# Mutating a minibinder against an LprI-like domain

The target was the lysozyme inhibitor LprI-like N-terminal domain-containing protein from Sphingomonadaceae.

Target sequence: MRNIAVIGGLAATILAFSGAPRLTATSDAAGLPQARNASCDDPKTAFDNVYCERKVYMQADTDLNAAYKKLRTLLKVADRATLLQSQRTWIRQRDSRCGLTEGDSIKINLVCAKDMTIERTNWLNDRSRECTSSGCRSSKLDE

Starting binder: MERYEIIIKLSNGKEVPVKLKLYDGDFEVEIDKEAIKLYAKLNGIDEEEIVSSSIDWEVAALIFDEAYEDYKKKNKLQ

Here is the predicted structure of the unmutated complex.
Amino acid sequence: MRNIAVIGGLAATILAFSGAPRLTATSDAAGLPQARNASCDDPKTAFDNVYCERKVYMQADTDLNAAYKKLRTLLKVADRATLLQSQRTWIRQRDSRCGLTEGDSIKINLVCAKDMTIERTNWLNDRSRECTSSGCRSSKLDE
Amino acid sequence: MERYEIIIKLSNGKEVPVKLKLYDGDFEVEIDKEAIKLYAKLNGIDEEEIVSSSIDWEVAALIFDEAYEDYKKKNKLQ
Repeated sequence: MRNIAVIGGLAATILAFSGAPRLTATSDAAGLPQARNASCDDPKTAFDNVYCERKVYMQADTDLNAAYKKLRTLLKVADRATLLQSQRTWIRQRDSRCGLTEGDSIKINLVCAKDMTIERTNWLNDRSRECTSSGCRSSKLDE
Repeated sequence: MERYEIIIKLSNGKEVPVKLKLYDGDFEVEIDKEAIKLYAKLNGIDEEEIVSSSIDWEVAALIFDEAYEDYKKKNKLQ
């Protein structure tokens, strides 16, 4: 999975500072101690809600990538190629089902994308569990 | 439904007006089609390089992020 969102000044500026348990940017006591960050700790507007849903989707995408990489390491070379093509097909389906472009308007449904991504992650994890128990099932990898 | 308007300044200095509509769990970006192509070009967004999505999806997502940063500044949010 390629991650293009790093460009455009969206620096994932990690305030990672060693020492305190709150040094990862997200572990600054997850949810700031004050209402000054009102985006996801205390969303007030539709804008905040979309931002919060985008963060949830981005975490789901991170989990998907991890599940894909894990399964890939369990597979023989020929099966890795099959899995890659299946993953590319799934991505196009997600974009088609959860996005729409009409003229100058681009619509993105983040809840749709999150739900599909979680479902796909569960599917990948199911394939990984097969590989570590009864054996990888190559015939399932193009689903 | 909430509306937001922003002017995005591209790296070549061009200013592009954008309108957003914010719903419960989804959003819409209204931007000139030629500006989408230019934004993608200037930000290195290419379908062959992107395993994950269309140019429109990636542009809209990045524009949302820029708009939310602008919104936070105007409302003095951290």

Nothing was tested at the bench, so all structures and binding effects here are predictions.

## Step 1: Glu49 to Gln, Ala60 to Ser

The binder's loop residue Glu49 had no lasting contact, while Ala60, in its second helix, rested against target Ile106. Predicted binding was essentially unchanged, and the starting sequence remained the working design. Gln49 grazed target Arg2, and Ser60 only brushed target Ile106 and Ile108. A small polar residue seemed tolerable beside these hydrocarbon side chains.

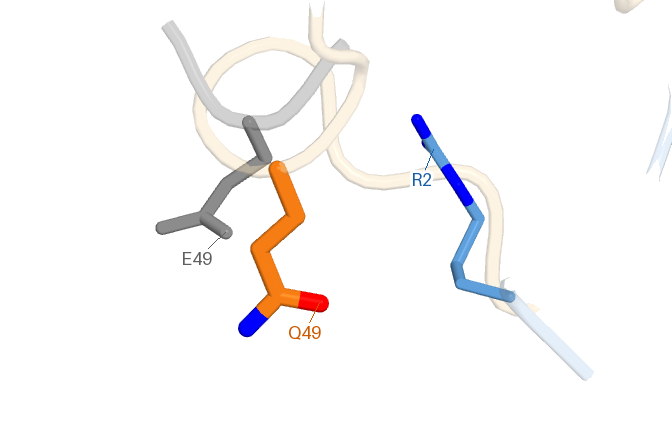
Glu49 to Gln near target Arg2, with the old side chain gray, the new one orange and target residues blue. These views use one predicted model apiece and draw its polar contacts as dashes; the text follows the consensus of the predictions, so the two can differ.

## Step 2: Tyr71 to Val

Tyr71, in the binder's second helix, hydrogen-bonded to target Thr45 and leaned on target Phe47. The mutant was a poorer predicted binder and was dropped. Val71 still met Phe47, but the hydrogen bond vanished and the binder moved. Valine probably lacked both the reach and the hydroxyl needed here.

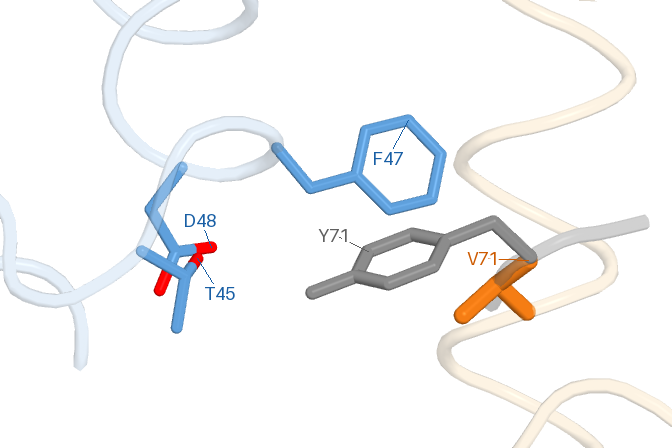
Tyr71 to Val, with target Thr45, Phe47 and Asp48.

## Step 3: Glu2 to Ser, Lys33 to Arg, Val51 to Gln

Glu2, on the binder's first strand, hydrogen-bonded to the backbone of target Ala46 and Phe47. Lys33, in its first helix, touched target Gly103 and bonded through backbone to target Asp104; loop residue Val51 skimmed target Met1 and Ile91.

The prediction hardly moved, and none was kept. Ser2 lost the hydrogen bonds, Arg33 retained the Asp104 bond, and Gln51 met target Arg2. Glu2's bonds may have mattered little, unless another mutation compensated.

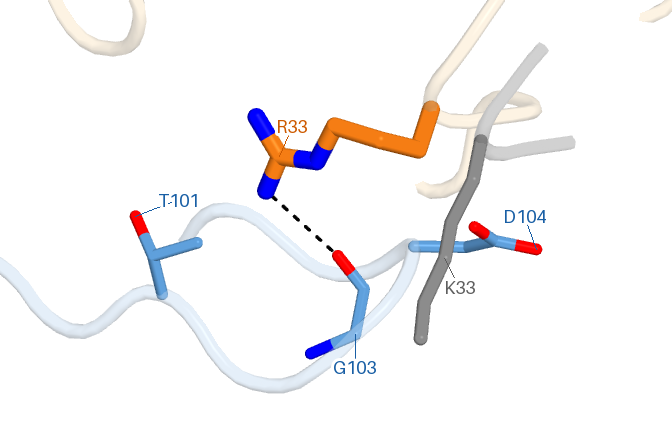
Lys33 to Arg, with target Thr101, Gly103 and Asp104.

## Step 4: Glu49 to Gln, Tyr68 to Glu

Binder Glu49 had no firm partner. Tyr68, in the second helix, lay against target Ser39, Phe47, Asp48 and Tyr51 and hydrogen-bonded to Asp48.

The pair brought a predicted loss and was discarded. Glu68 still touched Phe47 and Tyr51, but replaced the hydrogen bond with a negative charge beside the acidic Asp48. Binder Tyr71 also lost its bond to target Thr45. Since Gln49 again contributed little contact, repulsion and the missing ring were the likelier causes.

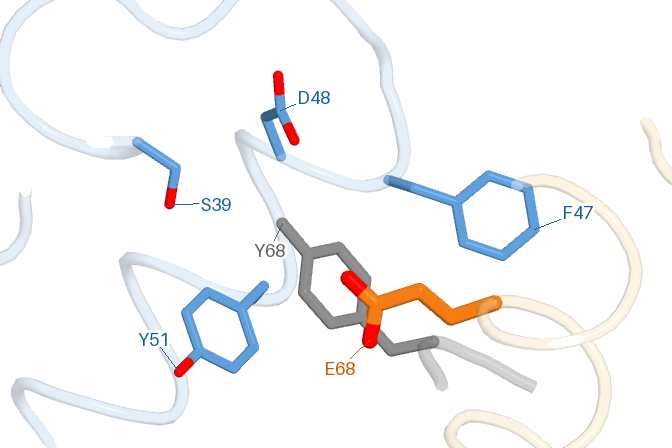
Tyr68 to Glu, with target Ser39, Phe47, Asp48 and Tyr51.

## Step 5: Asp26 to Glu

Asp26, on the binder's third strand, sat against target Asn109. This mutation gave a predicted gain, and the mutant became the working design.

Glu26 kept that contact and formed a salt bridge with target Lys107, plausibly because its extra methylene let the carboxylate reach. The binder also resettled: its Asp24 and Gly25 engaged target Asn49, and its Asp32 moved away from the like-charged target Asp104. Any of these could have contributed.

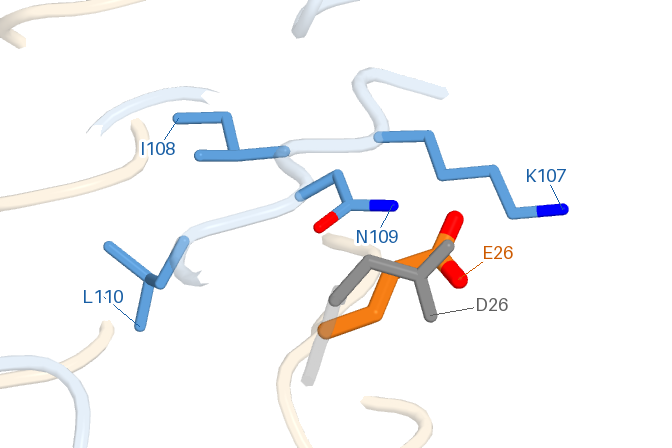
Asp26 to Glu, with target Lys107, Ile108, Asn109 and Leu110.

## Step 6: Glu26 to Tyr, Val29 to Leu, Phe64 to Trp

Binder Glu26 bridged to target Lys107, and Val29, on the same strand, paired backbones with target Ile106. Phe64, in the second helix, nestled among target Phe47, Val50, Tyr51 and Arg54.

A large predicted loss ruled out the combination. Tyr26 gave up the salt bridge, Leu29 preserved the backbone pairing, and Trp64 lost Phe47 as the binder repositioned. The indole may have been too bulky for that site, though no mutation was tested separately.

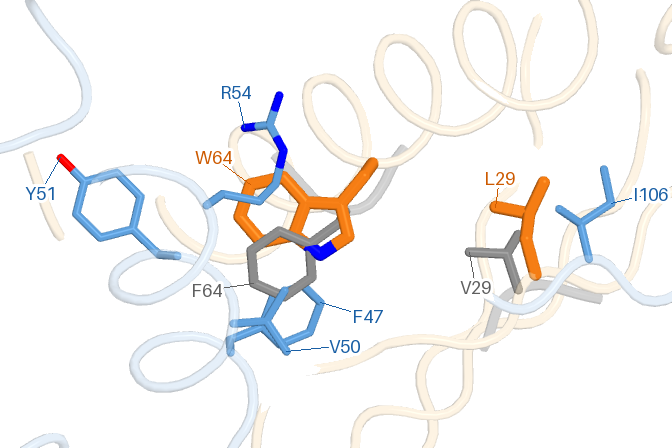
Phe64 to Trp and Val29 to Leu, with target Phe47, Val50, Tyr51, Arg54 and Ile106.

## Step 7: Tyr4 to Val, Glu26 to Trp, Ala61 to Val

Tyr4, on the binder's first strand, touched target Phe47, and Glu26 contacted target Lys107 and Asn109. Ala61, in the second helix, scarcely reached target Arg54 and Ile108.

The result was neither a predicted gain nor a loss, so the working design stood. In a shifted arrangement, Val4 still met Phe47, Trp26 lay along Lys107 and Asn109, and Val61 reached Arg54. The salt bridge was apparently replaceable, perhaps offset by this added packing.

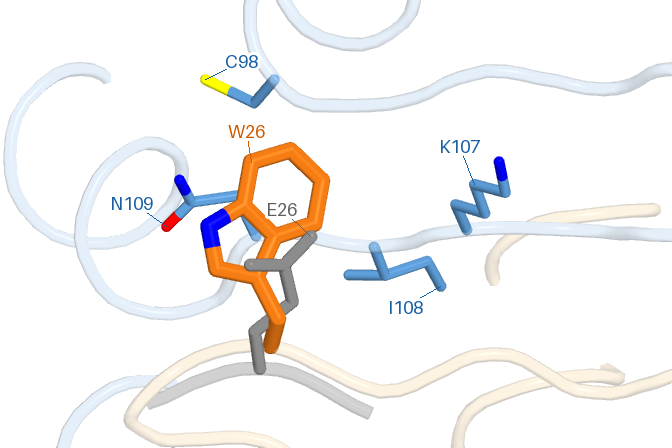
Glu26 to Trp, with target Cys98, Lys107, Ile108 and Asn109.

## Step 8: Leu22 to Met, Val51 to Ala, Tyr68 to Leu

Leu22, on the binder's second strand, covered target Ala46, Phe47 and Val50, while Val51 had no regular partner. Binder Tyr68 touched target Phe47 and Tyr51 and hydrogen-bonded to target Asp48.

This was a poorer predicted binder and was set aside. Met22 kept its neighbors and Ala51 grazed target Arg92. Leu68 retained the aromatic contacts but could not bond to Asp48, and binder Tyr4 and Phe64 slipped off Phe47. Together with step 4, this suggested that position 68 benefited from tyrosine's ring and hydroxyl.

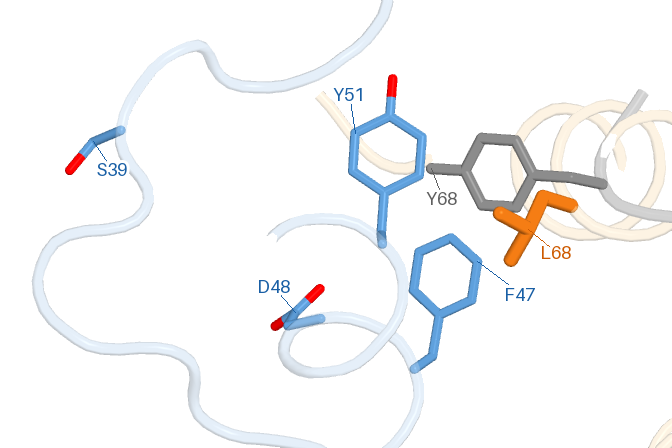
Tyr68 to Leu, with target Ser39, Phe47, Asp48 and Tyr51.

## Step 9: Glu2 to Asn, Tyr23 to Met, Glu28 to Tyr

Binder Glu2 contacted target Thr45, Ala46 and the Phe47 backbone. Tyr23, on the second strand, brushed target Ala46, Asn49 and Val50. Glu28, on the third, hydrogen-bonded to target Ser105 and lay beside target Lys107.

Predicted binding fell sharply, and all were rejected. The binder sat differently: Asn2 lost contact, Met23 met target Leu100 and Lys107, and Tyr28 moved along to target Lys107, Ile108 and Asn109. Binder Leu22 left its hydrophobic patch. Losing Glu28's polar anchor may have let the strands slide, but the cause was not isolated.

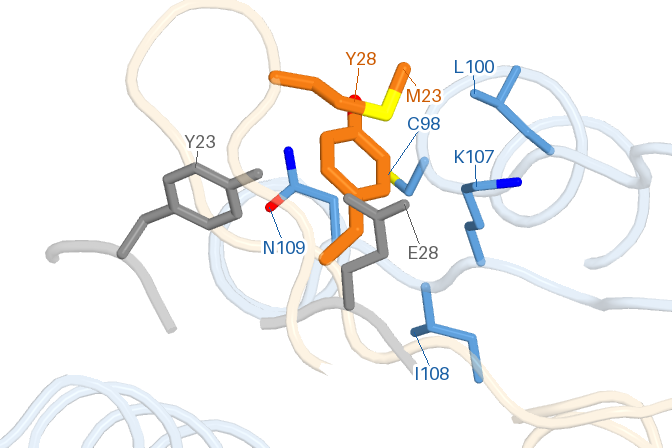
Glu28 to Tyr and Tyr23 to Met, with the old binder overlaid on the new pose and target Cys98, Leu100, Lys107, Ile108 and Asn109.

## Step 10: Glu30 to Ile, Ala61 to Leu

Glu30, on the binder's third strand, made glancing contact with target Asp104, as Ala61 did with target Arg54 and Ile108. The double mutant was a better predicted binder and took over as the working design.

Ile30 rested on target Ser105, and Leu61 reached target Arg54, Tyr57 and Ile108. Binder Trp57 also gained contacts with target Tyr57 and Arg94. Leucine likely filled space that alanine left open, while isoleucine removed an acid near Asp104; their shares could not be separated.

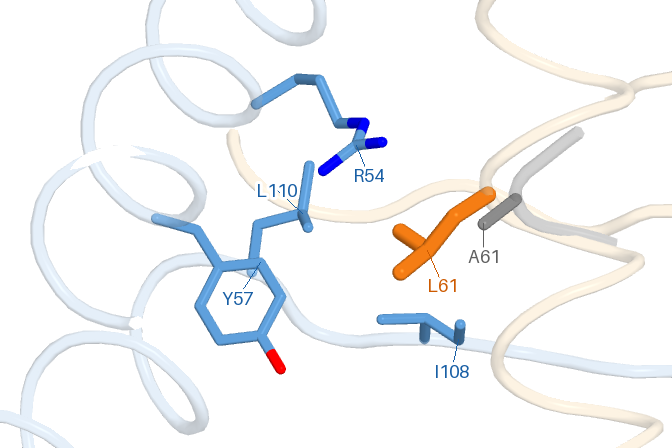
Ala61 to Leu, with target Arg54, Tyr57, Ile108 and Leu110.

## Step 11: Ile50 to Leu, Asp56 to Lys, Lys72 to Arg

In the binder's second helix, Asp56 hydrogen-bonded to target Thr101 and touched target Ile106. Lys72 in that helix and loop residue Ile50 had no persistent contacts.

The set produced a predicted loss and was not retained. Lys56 lost the hydrogen bond and only skimmed Ile106, while Leu50 and Arg72 stayed unengaged. The binder shifted, breaking bonds from its Glu2 to target Phe47 and its Gly25 to target Asn49. The contacts did not identify the responsible mutation.

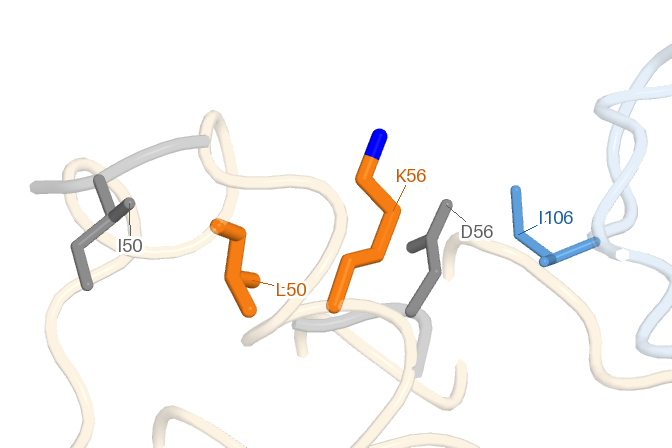
Asp56 to Lys and Ile50 to Leu, with the old binder overlaid on the new pose and target Ile106.

## Step 12: Leu22 to Trp, Val29 to Tyr, Trp57 to Tyr

Binder Leu22 covered target Ala46, Phe47 and Val50, and Val29 paired with the backbone of target Ile106. Trp57, in the second helix, sat among target Tyr57, Arg94, Asp95, Cys98, Ile108 and Ala113, hydrogen-bonding to that tyrosine.

The mutant was a far poorer predicted binder and was abandoned. As the binder moved, Trp22 lost Phe47 and Tyr29 added side-chain contact with Ile106. The binder's new Tyr57 lost Cys98 and the hydrogen bond. Crowding at 22 or 29 and an underfilled pocket at 57 were all plausible causes.

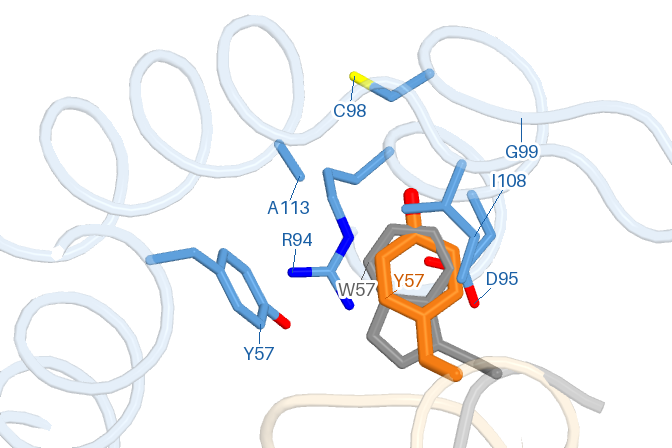
Binder Trp57 to Tyr, with target Tyr57, Arg94, Asp95, Cys98, Gly99, Ile108 and Ala113.

## Step 13: Asp56 to Lys

Binder Asp56, bonded to target Thr101 and touching target Ile106, was now mutated alone. Predicted binding held level, and the working design kept aspartate. Lys56 lay against Thr101, and binder Ser54 gained a hydrogen bond to target Asp95. Asp56's bond thus seemed dispensable, and Lys56 alone did not explain step 11.

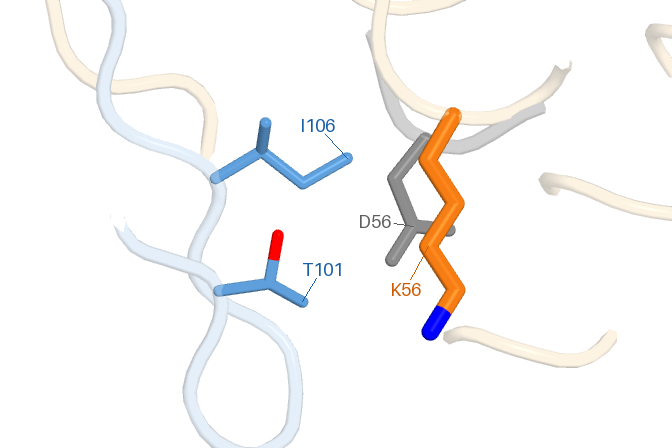
Asp56 to Lys, with target Thr101 and Ile106.

## Step 14: Leu38 to Glu, Ile50 to Leu, Leu62 to Asn

Binder Leu38 in the first helix, Ile50 in a loop and Leu62 in the second helix all lacked stable target contacts. Together the mutations yielded a predicted gain and entered the working design.

Glu38 and Asn62 remained unengaged, and Leu50 just grazed target Arg88 and Ile91. The binder repositioned, its Glu48 gaining a backbone hydrogen bond with Arg88 while Ile30 left target Ser105. These contacts did not explain the gain well. It may have been indirect, and Leu50 had also appeared in the loss at step 11.

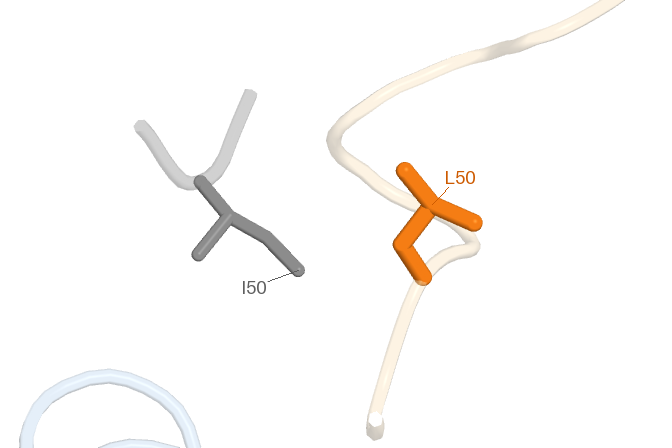
Ile50 to Leu, with the old binder overlaid on the new pose and no target residue near enough to draw.

## Step 15: Leu77 to Gly

Leu77, in the binder's tail, made no sustained contact. Removing its side chain left predicted binding about the same, and the mutation was not adopted. Gly77 was equally uninvolved, consistent with a position outside the interface.

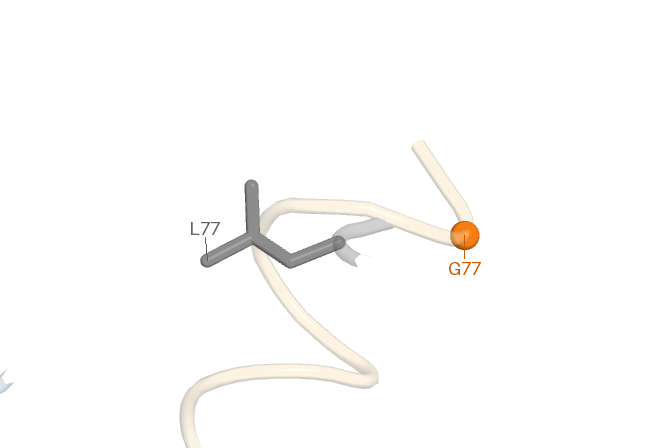
Leu77 to Gly, with the old binder overlaid on the new pose and no target residue near enough to draw.

## Step 16: Lys76 to Val

Lys76, also in the binder's tail, had no fixed partner. The model predicted no real change, so lysine stayed. Val76 did not engage the target either, which probably explained why the charge made little difference.

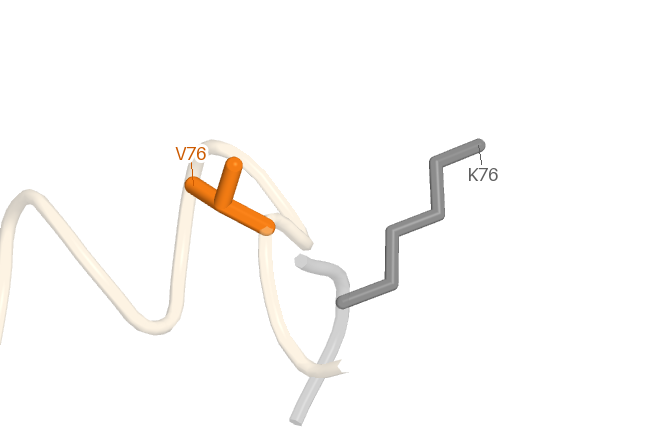
Lys76 to Val, with the old binder overlaid on the new pose and no target residue near enough to draw.

## The resulting design

The best design came from step 14 and carried Asp26 to Glu, Glu30 to Ile, Leu38 to Glu, Ile50 to Leu, Ala61 to Leu and Leu62 to Asn. It was a far better predicted binder than the start, with a confidently modelled interface.

Final binder: MERYEIIIKLSNGKEVPVKLKLYDGEFEVIIDKEAIKEYAKLNGIDEEELVSSSIDWEVALNIFDEAYEDYKKKNKLQ

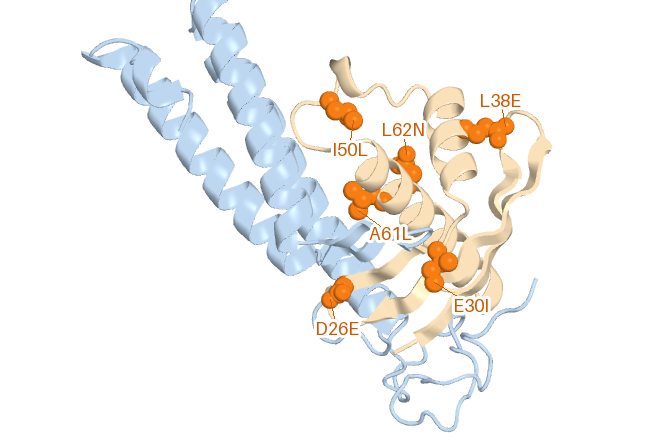
The final complex, with the target pale blue, the binder pale orange and side chains that differ from the start as orange spheres.

## What the predictions favored

The predictions favored a binder strand, spanning roughly Gly25 to Ile31, paired by backbone with target Asp104, Ile106, Ile108 and Leu110. Glutamate beat aspartate at binder position 26, although its salt bridge was absent from the final model. Binder Glu28 maintained a hydrogen bond to target Ser105.

Beside this strand, the models favored well-fitted hydrophobic side chains. Binder Leu22, Phe27 and Phe64 covered the patch around target Phe47 and Val50, and Trp57 filled the pocket by target Cys98 and Ala113. Leu61, introduced with Ile30, reached target Arg54 and Ile108, and binder Asp65 formed a salt bridge with that arginine. Tyrosines at binder positions 68 and 71 offered rings to Phe47 and hydroxyls to target Asp48 and Thr45.

The clearest change to avoid was shrinking binder Tyr71. Evidence from combined mutations also argued against an acid or leucine at 68, bulkier residues at 22, 29 or 64, a smaller ring at 57, and tyrosine at 28. Binder positions 56, 76 and 77 tolerated the single mutations tried, with no predicted benefit.